Antibody Fv designs against the RRM domain of zebrafish RNA-binding protein 44

The binder covers a patch of beta strands on this RRM domain, together with adjoining loops. The surface mixes hydrophobic side chains with small polar ones and exposed backbone groups. All the structures and binding effects described here come from computer prediction, and none has been measured in a lab.

Target sequence: SLLCITCLPGNITEHEVLLWFEKYNPTNVCISAFSNNTRAAIVYLKSYIDAKAAVEDLNGRSLQGHAVQVVHLSG

Starting Fv: VH: EVQLVESGGGLVQPGGSLRLSCAASGFTISSAIMHWVRQAPGKGLEWVGAILPSEGSINYADSVKGRFTISADTSKNTAYLQMNSLRAEDTAVYYCARSDYPYGLLAFDYWGQGTLVTVSS VL: DIQMTQSPSSLSASVGDRVTITCRASQVVGYWLAWYQQKPGKAPKLLIYAAIVLHSGVPSRFSGSGSGTDFTLTISSLQPEDFATYYCQQAKELPLTFGQGTKVEIK

Predicted starting complex, target first:
């Protein structure tokens, strides 16, 4: 399962995103940017159950003072 | 139903100008990133630039910087590509495309039909 | 800039064949990759985004795999409507860039 995280701080690192998701057993994180103010990350989780739990837990939470959005990418 | 309709293509001499429009329906362009992608005859796809109207962010490919301007009029739900100082190598079908913000992932889920721009003496 | 290289440039196949197309990025793009199908005279159509996620309404015979720099689009059983040109596109960083395309033709 892949999750997309948006509204991330402009200076966010992949390591910081991994730590934030650590209890959901992330294996990969990759960050993309459209502008200086727009950061998104994709987090790979092996478990669908962990992915659902991560969305319920983390969506709308503050990371370094930014309210982030977390969405399950499932087409 | 999401639709994108390009207009404004045609024949223009080198050094000339054209303005392309991309009329959107079925979504609000302020909720998306609006892209321009071109395809020269018989060739592949080339990203031209994009606007994120909600943030006012605009980005261009190096090949068009300083010559092309992207804008949006959210009241008309329309994006624009102003092309100046046109060159023969700008000849292409120009597509507008969207990526859904914030999860658009810079992938283009909807495309217009394209409008042909021919730059020739 | 990130260069995207597709292989092969073209292929011939029969209905029912399994088709694979590869795409390699010059730098790590992670999962920031999309696949498109384009038929002559038409706009491209999104098939796969985030490297592996099937876009809504796309038949399940299409699948994407890979991460990082090496990616594959697979059509498990080629249908008559699948004869088209296929493009990969990285979404990791600006400028967004496409592969040169792979034309799938009737054998």
């Amino acid at each position: 399962s892949l999750l997309c995280i948006t509204c991330l701080p402009g200076n966010i690192t992949e390591h910081e995103v991994l730590l934030w998701f650590e209890k959901y057993n992330p294996t990969n994180v990759c960050i993309s940017a459209f502008s200086n103010n727009t950061r998104a990350a994709i987090v790979y989780l092996k478990s669908y159950i962990d992915a659902k739990a991560a969305v319920e837990d983390l969506n709308g939470r503050s990371l370094q003072g930014h309210a982030v959005q977390v969405v399950h990418l499932s087409g | 139903e999401v639709q994108l309709v390009e207009s404004g293509g045609g024949l223009v001499q080198p050094g000339g100008s054209l303005r392309l429009s991309c009329a959107a329906s079925g979504f609000t362009i302020s909720s998306a990133i609006m892209h321009w992608v071109r395809q020269a005859p018989g060739k592949g796809l080339e990203w031209v630039g994009a606007i994120l109207p909600s943030e006012g962010s605009i980005n261009y490919a190096d090949s068009v910087k300083g010559r092309f301007t992207i804008s949006a009029d959210t009241s008309k739900n329309t994006a624009y590509l102003q092309m100046n100082s046109l060159r023969a190598e700008d000849t292409a079908v120009y597509y507008c495309a969207r990526s859904d913000y914030p999860y658009g992932l810079l992938a283009f889920d909807y495309w217009g039909q394209g409008t042909l721009v021919t730059v020739s003496s | 800039d990130i260069q995207m290289t597709q292989s092969p440039s073209s292929l011939s196949a029969s209905v029912g064949d399994r088709v694979t197309i590869t795409c390699r990025a010059s730098q790590v793009v992670g999962y920031w990759l999309a696949w498109y199908q384009q038929k002559p005279g038409k706009a491209p159509k999104l098939l796969i985004y985030a490297a592996i996620v099937l876009h809504s309404g796309v038949p399940s015979r299409f699948s994407g795999s890979g991460s990082g720099t090496d990616f594959t689009l697979t059509i498990s059983s080629l249908q008559p409507e699948d004869f088209a040109t296929y493009y990969c596109q990285q979404a990791k960083e600006l400028p967004l860039t496409f592969g040169q395309g792979t034309k799938v033709e009737i054998k």

Binder residues carry H: for the heavy chain or L: for the light chain, and target residues have no prefix. Numbering runs sequentially along each chain.

At the start, CDR-H2 and its neighbours gather around Phe34 in a target loop, while CDR-H3 lies against Cys4, Thr6, Ile42, Val71 and Leu73. In CDR-L1, L:Tyr31 and L:Trp32 cover the strand surface around Cys30 and Ile42. Each design is built from, and compared with, the best design so far.

The first design is H:P102Y, and predicted affinity is higher. The proline in CDR-H3 rests on Thr6, whereas the tyrosine just grazes Gln69 and Val71. Elsewhere, H:Glu55 settles against Thr38, H:Asn59 moves its hydrogen bond from the Phe34 backbone to Asn36, and L:Lys92 gains a backbone hydrogen bond with Ala33. Since the new ring touches so little, the benefit may come from freeing the loop of proline's constraint. The edit is carried forward.

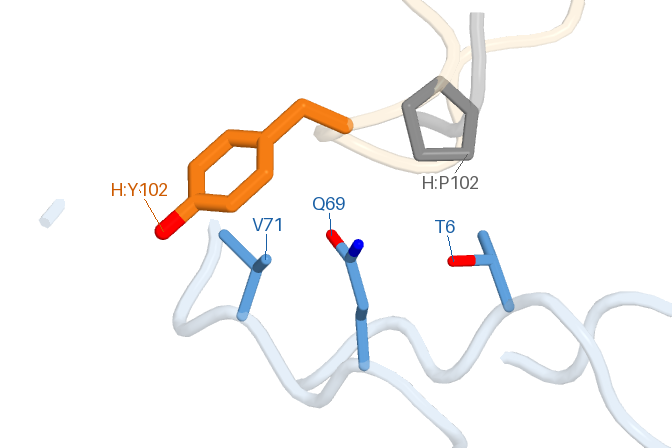
H:P102Y near Thr6, Gln69 and Val71, with the old side chain in gray, the new one in orange and target residues in blue. These views use one predicted model apiece and draw its polar contacts as dashes; some don't hold up in repeat predictions, and the text doesn't count them.

L:G30D is expected to hurt badly. The CDR-L1 glycine hardly reaches Cys30, and the aspartate packs against it, but the contacts of H:Glu55 with Thr38 and H:Asn59 with Asn36 disappear. A carboxylate is costly to strip of water, and a cysteine offers it little in return, which may contribute to the loss.

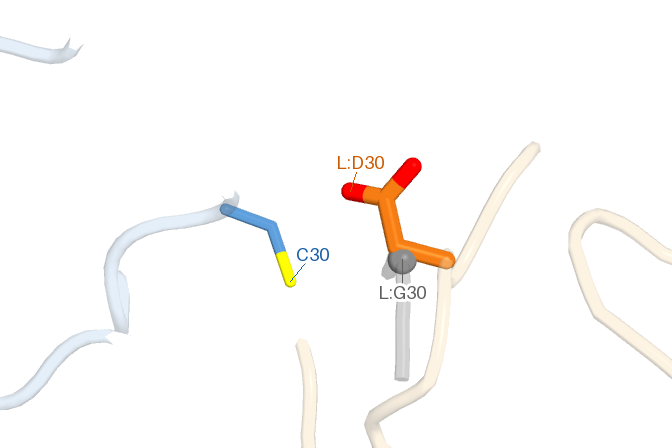
L:G30D beside the target's Cys30.

H:Y102P + H:G104K is far inferior by the score. The restored proline returns to Thr6. H:Gly104 sits at the edge of contact with Cys4 and Thr6, and the lysine replacing it finds no stable partner. Undoing the earlier gain probably explains part of the drop, and a long, charged side chain in this CDR-H3 position may add to it.

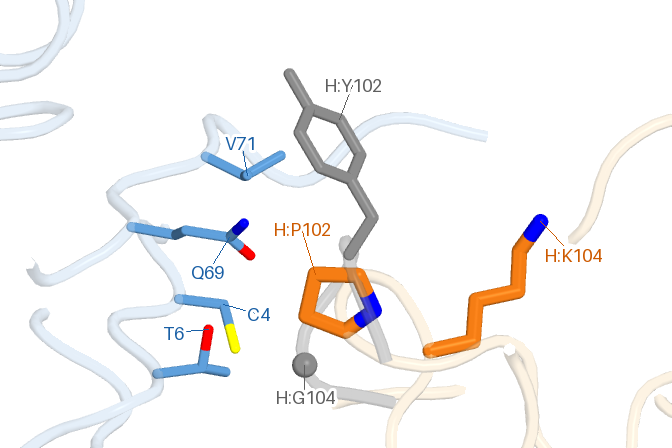
H:Y102P + H:G104K with Cys4, Thr6, Gln69 and Val71.

With H:E55V + L:A91V, predicted affinity is much lower. H:Glu55 in CDR-H2 hydrogen bonds to Ser35 and Thr38, while valine cannot make such side-chain bonds and only brushes Asn37. In CDR-L3, position 91 keeps its backbone hydrogen bond to Ser32. The lost polar contacts are the visible explanation, although the bulkier L:Val91 could also be responsible.

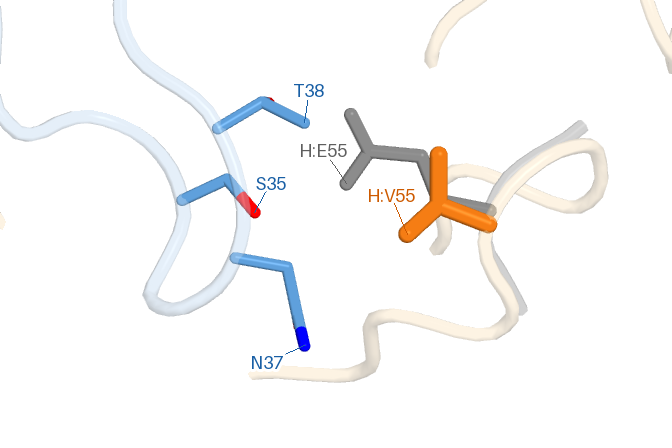
H:E55V near Ser35, Asn37 and Thr38.

L:Y31K leaves predicted affinity about the same. The tyrosine lies across Leu2, Cys30, Ile42 and Tyr44, and the lysine keeps only Cys30 and Ile42. Its methylene chain can apparently stand in for part of the ring, so an aromatic is not essential in this setting. The best design so far keeps tyrosine.

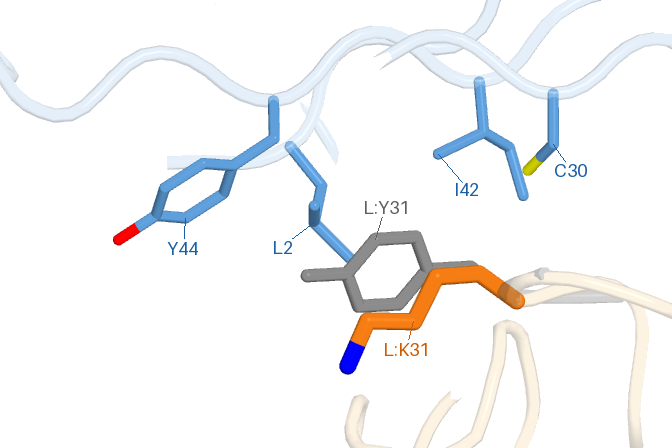
L:Y31K with Leu2, Cys30, Ile42 and Tyr44.

L:W32L is predicted to destabilize the complex strongly. The tryptophan hydrogen bonds to the Cys30 backbone and spreads over Cys30 to Ser32 and Ala40 to Ile42. Leucine has no side-chain donor and reaches only Cys30, Ser32 and Ile42. CDR-H2 also shifts its contacts back toward Phe34. In this arrangement of the interface, a smaller aliphatic group seems unable to replace the indole.

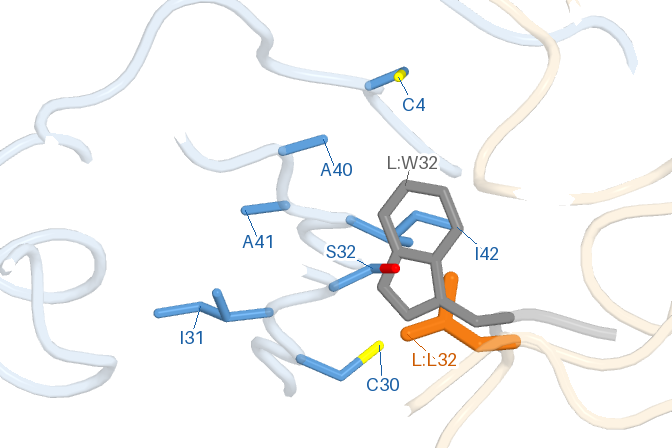
L:W32L against Cys4, Cys30 to Ser32 and Ala40 to Ile42.

Next comes H:L106Y, which is inferior by the score. The CDR-H3 leucine packs against Phe34. Tyrosine keeps that contact, adds Ala33 and hydrogen bonds to the backbone of both, but H:Glu55 loses its packing on Thr38 and H:Asn59 its bond to Asn36. The larger ring may nudge the target loop, so a richer local contact need not improve the whole interface.

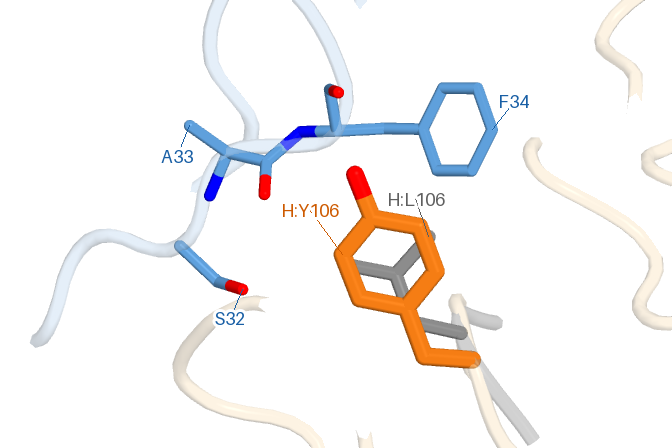
H:L106Y beside Ser32, Ala33 and Phe34.

L:I52V makes no real difference to predicted binding. The CDR-L2 isoleucine rests on Leu2, and valine, one carbon shorter, scarcely reaches it. That contact seems to contribute little, and the isoleucine stays.

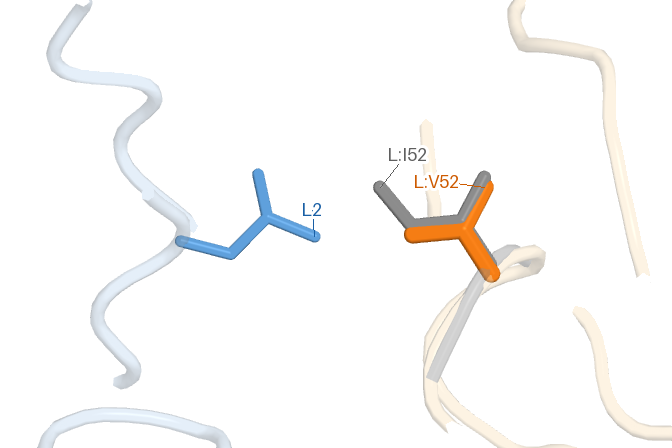
L:I52V next to Leu2.

For L:G30A, predicted affinity is lower. The new methyl meets Cys30, and H:Tyr101 gains a backbone hydrogen bond with Thr6, so the contacts do not explain the decline. Both alanine and aspartate fare worse than glycine, suggesting that this position has little room or needs glycine's backbone freedom. Charge may account for the extra penalty with aspartate.

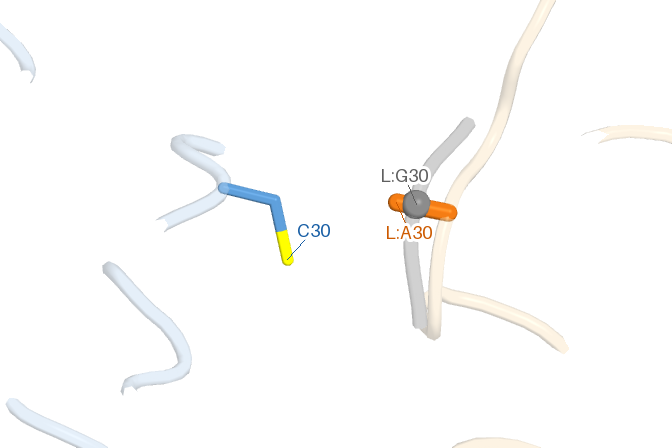
L:G30A beside Cys30.

The pair L:Y31W + L:L94F is expected to hurt. Tryptophan keeps the tyrosine's partners and adds Asn28, while position 94 in CDR-L3 trades Phe34 for Ala33. H:Glu55 leaves Thr38, and the framework residue L:Tyr49 leaves Leu73. The extra bulk may disturb how the Fv sits, but the cost cannot be assigned to either ring.

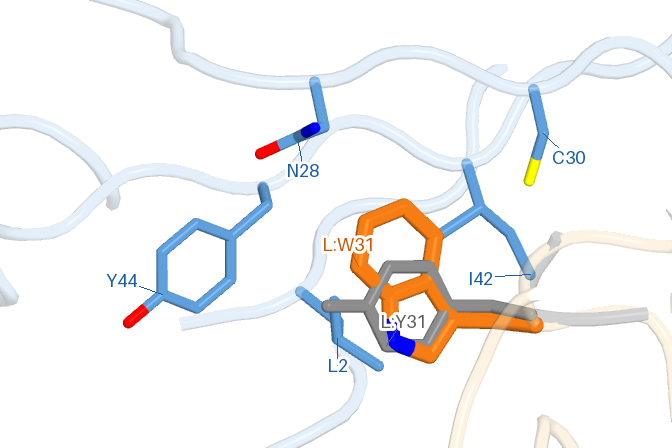
L:Y31W with Leu2, Asn28, Cys30, Ile42 and Tyr44.

H:Y101D + H:G104P is predicted to destabilize the complex by a wide margin. H:Tyr101 packs against Cys7, whereas aspartate holds no lasting contact. Proline at 104 gains packing on Thr6, and the CDR-H2 bonds to Thr38 and Asn36 are lost. Removing the aromatic surface and stiffening a glycine position in CDR-H3 are both plausible causes.

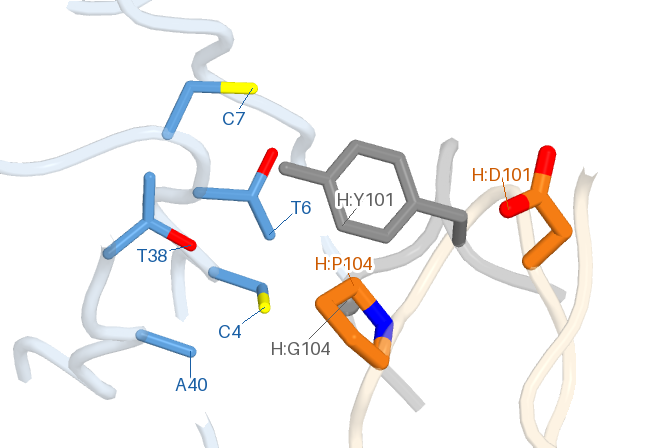
H:Y101D + H:G104P with Cys4, Thr6, Cys7, Thr38 and Ala40.

H:Y102R + L:Y31Q comes out inferior by the score. Arginine touches Thr6 and Val71 only lightly, much as the tyrosine skims Gln69 and Val71. Glutamine keeps Cys30 and Ile42 but gives up Leu2 and Tyr44. Lysine loses those same contacts without a penalty, which casts some suspicion on the arginine, though glutamine may simply cover hydrophobic surface less well.

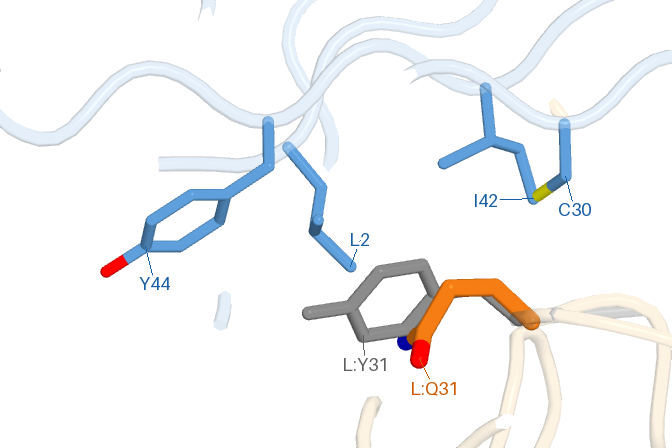
L:Y31Q with Leu2, Cys30, Ile42 and Tyr44.

With H:A50Y + L:W32A, predicted affinity is higher. H:Ala50 in CDR-H2 has no consistent contact, while tyrosine reaches the Phe34 backbone with a hydrogen bond. L:Ala32 gives up the tryptophan's broad footprint and only grazes Ile42. Around them the interface reorganizes: H:Leu52 packs on Phe34 and Ser35, H:Ser57 meets Ser35, H:Glu55 leaves Thr38, and H:Leu106 moves from Phe34 to Cys4 and Ile42.

Since L:W32L costs so much, this gain suggests that a different fit becomes available when the heavy chain grows and the light chain makes room. Neither edit is tested alone, so the credit belongs to the pair. Both are carried forward in the new best design so far.

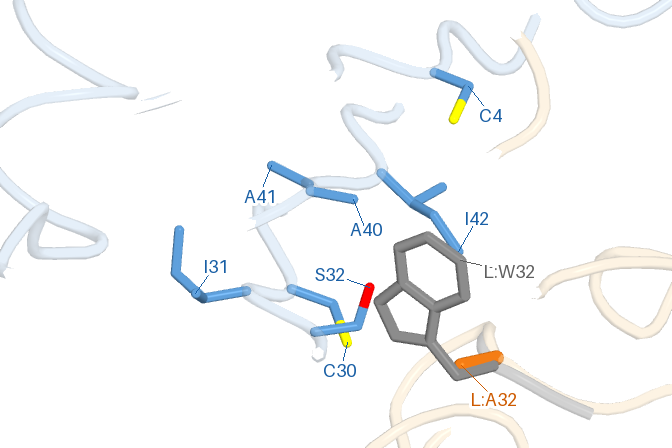
L:W32A with Cys4, Cys30 to Ser32 and Ala40 to Ile42.

H:L105S + L:A50V is far inferior by the score. Before the edits, H:Leu105 in CDR-H3 packs against Ala33 and Phe34, and L:Ala50 in CDR-L2 lightly touches Leu2 and Leu73. Afterward the model cannot place the binder reliably, so the new contacts are unknown. Serine would remove hydrophobic cover from Phe34, and valine might crowd its neighbours.

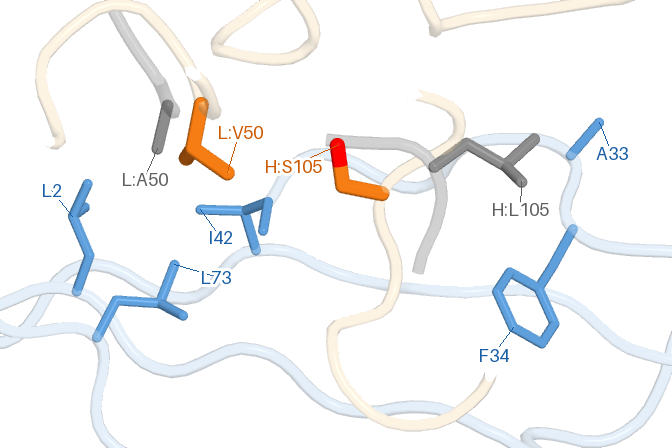
L:A50V + H:L105S with Leu2, Ala33, Phe34, Ile42 and Leu73.

Predicted affinity falls sharply with H:L52N + L:Y31K. The edits replace the leucine on Phe34 and Ser35 and the tyrosine on Leu2, Ile42 and Tyr44, and the resulting binding geometry is uncertain. The earlier tolerance of lysine points toward polar asparagine being a poor partner for Phe34. However, that test had L:Trp32 present, and L:Tyr31 may matter more without it.

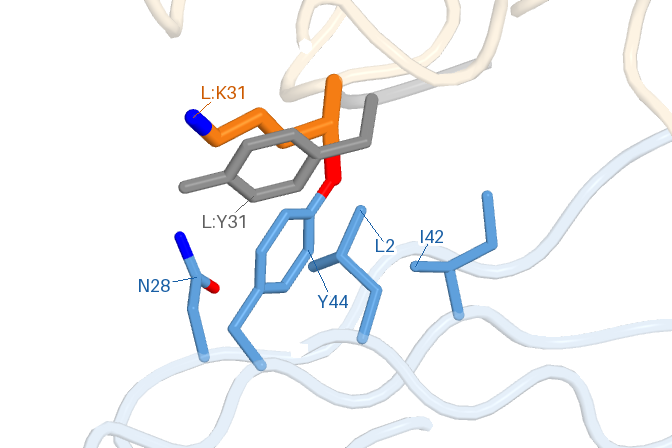
L:Y31K with Leu2, Asn28, Ile42 and Tyr44.

H:G104D is expected to hurt severely. The glycine lies just within reach of Cys4, Thr6 and Phe34, and the aspartate variant yields no trustworthy pose. A charge in this largely nonpolar spot, added bulk or lost flexibility could each be the cause. That fits the poor results of the pairs containing lysine or proline here, though only this design isolates the position.

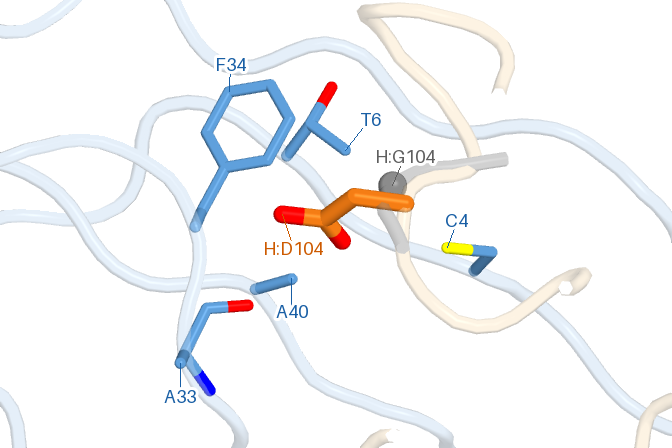
H:G104D laid onto the earlier design's pose, with Cys4, Thr6, Ala33, Phe34 and Ala40.

The best design overall is H:A50Y + H:P102Y + L:W32A. Its predicted affinity is much higher than that of the start, and its interface is modelled with confidence.

Final Fv: VH: EVQLVESGGGLVQPGGSLRLSCAASGFTISSAIMHWVRQAPGKGLEWVGYILPSEGSINYADSVKGRFTISADTSKNTAYLQMNSLRAEDTAVYYCARSDYYYGLLAFDYWGQGTLVTVSS VL: DIQMTQSPSSLSASVGDRVTITCRASQVVGYALAWYQQKPGKAPKLLIYAAIVLHSGVPSRFSGSGSGTDFTLTISSLQPEDFATYYCQQAKELPLTFGQGTKVEIK

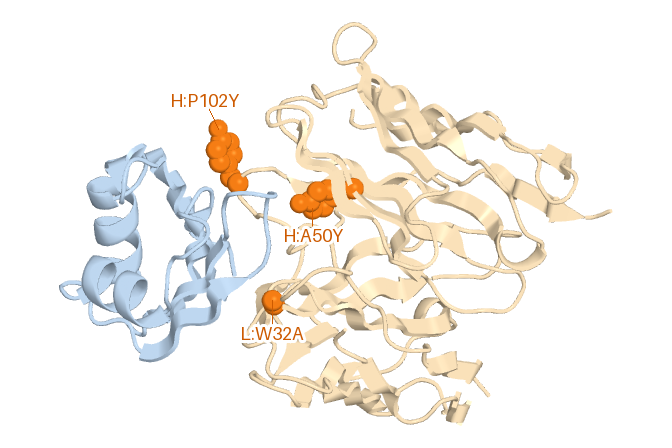
The final complex, with the target in pale blue, the binder in pale orange and the side chains that differ from the start as orange spheres.

For this target, the predictions favor hydrophobic cover around Phe34, supplied by H:Ile33, H:Leu52, H:Tyr101 and H:Leu105, with polar partners along the same loop. H:Tyr50 bonds to the Phe34 backbone, H:Glu55 to Ser35, and H:Ser57 and H:Asn59 to Asn36, while L:Lys92 bonds to the backbone of Ile31 and Ala33. The strands are covered by aromatic or aliphatic groups: H:Tyr102 and H:Tyr103 at Val71, H:Leu106 at Cys4 and Ile42, and L:Tyr31 at Leu2, Ile42 and Tyr44. Several of these roles rest on modelled contacts or paired edits alone.

The predictions also favor keeping H:Gly104 and L:Gly30, and treating H:Tyr50 and L:Ala32 as a unit. They argue against charge at either glycine, proline at H:102, tyrosine at H:106, shrinking L:Trp32 to leucine on its own and, less certainly, polar replacements for the leucines around Phe34.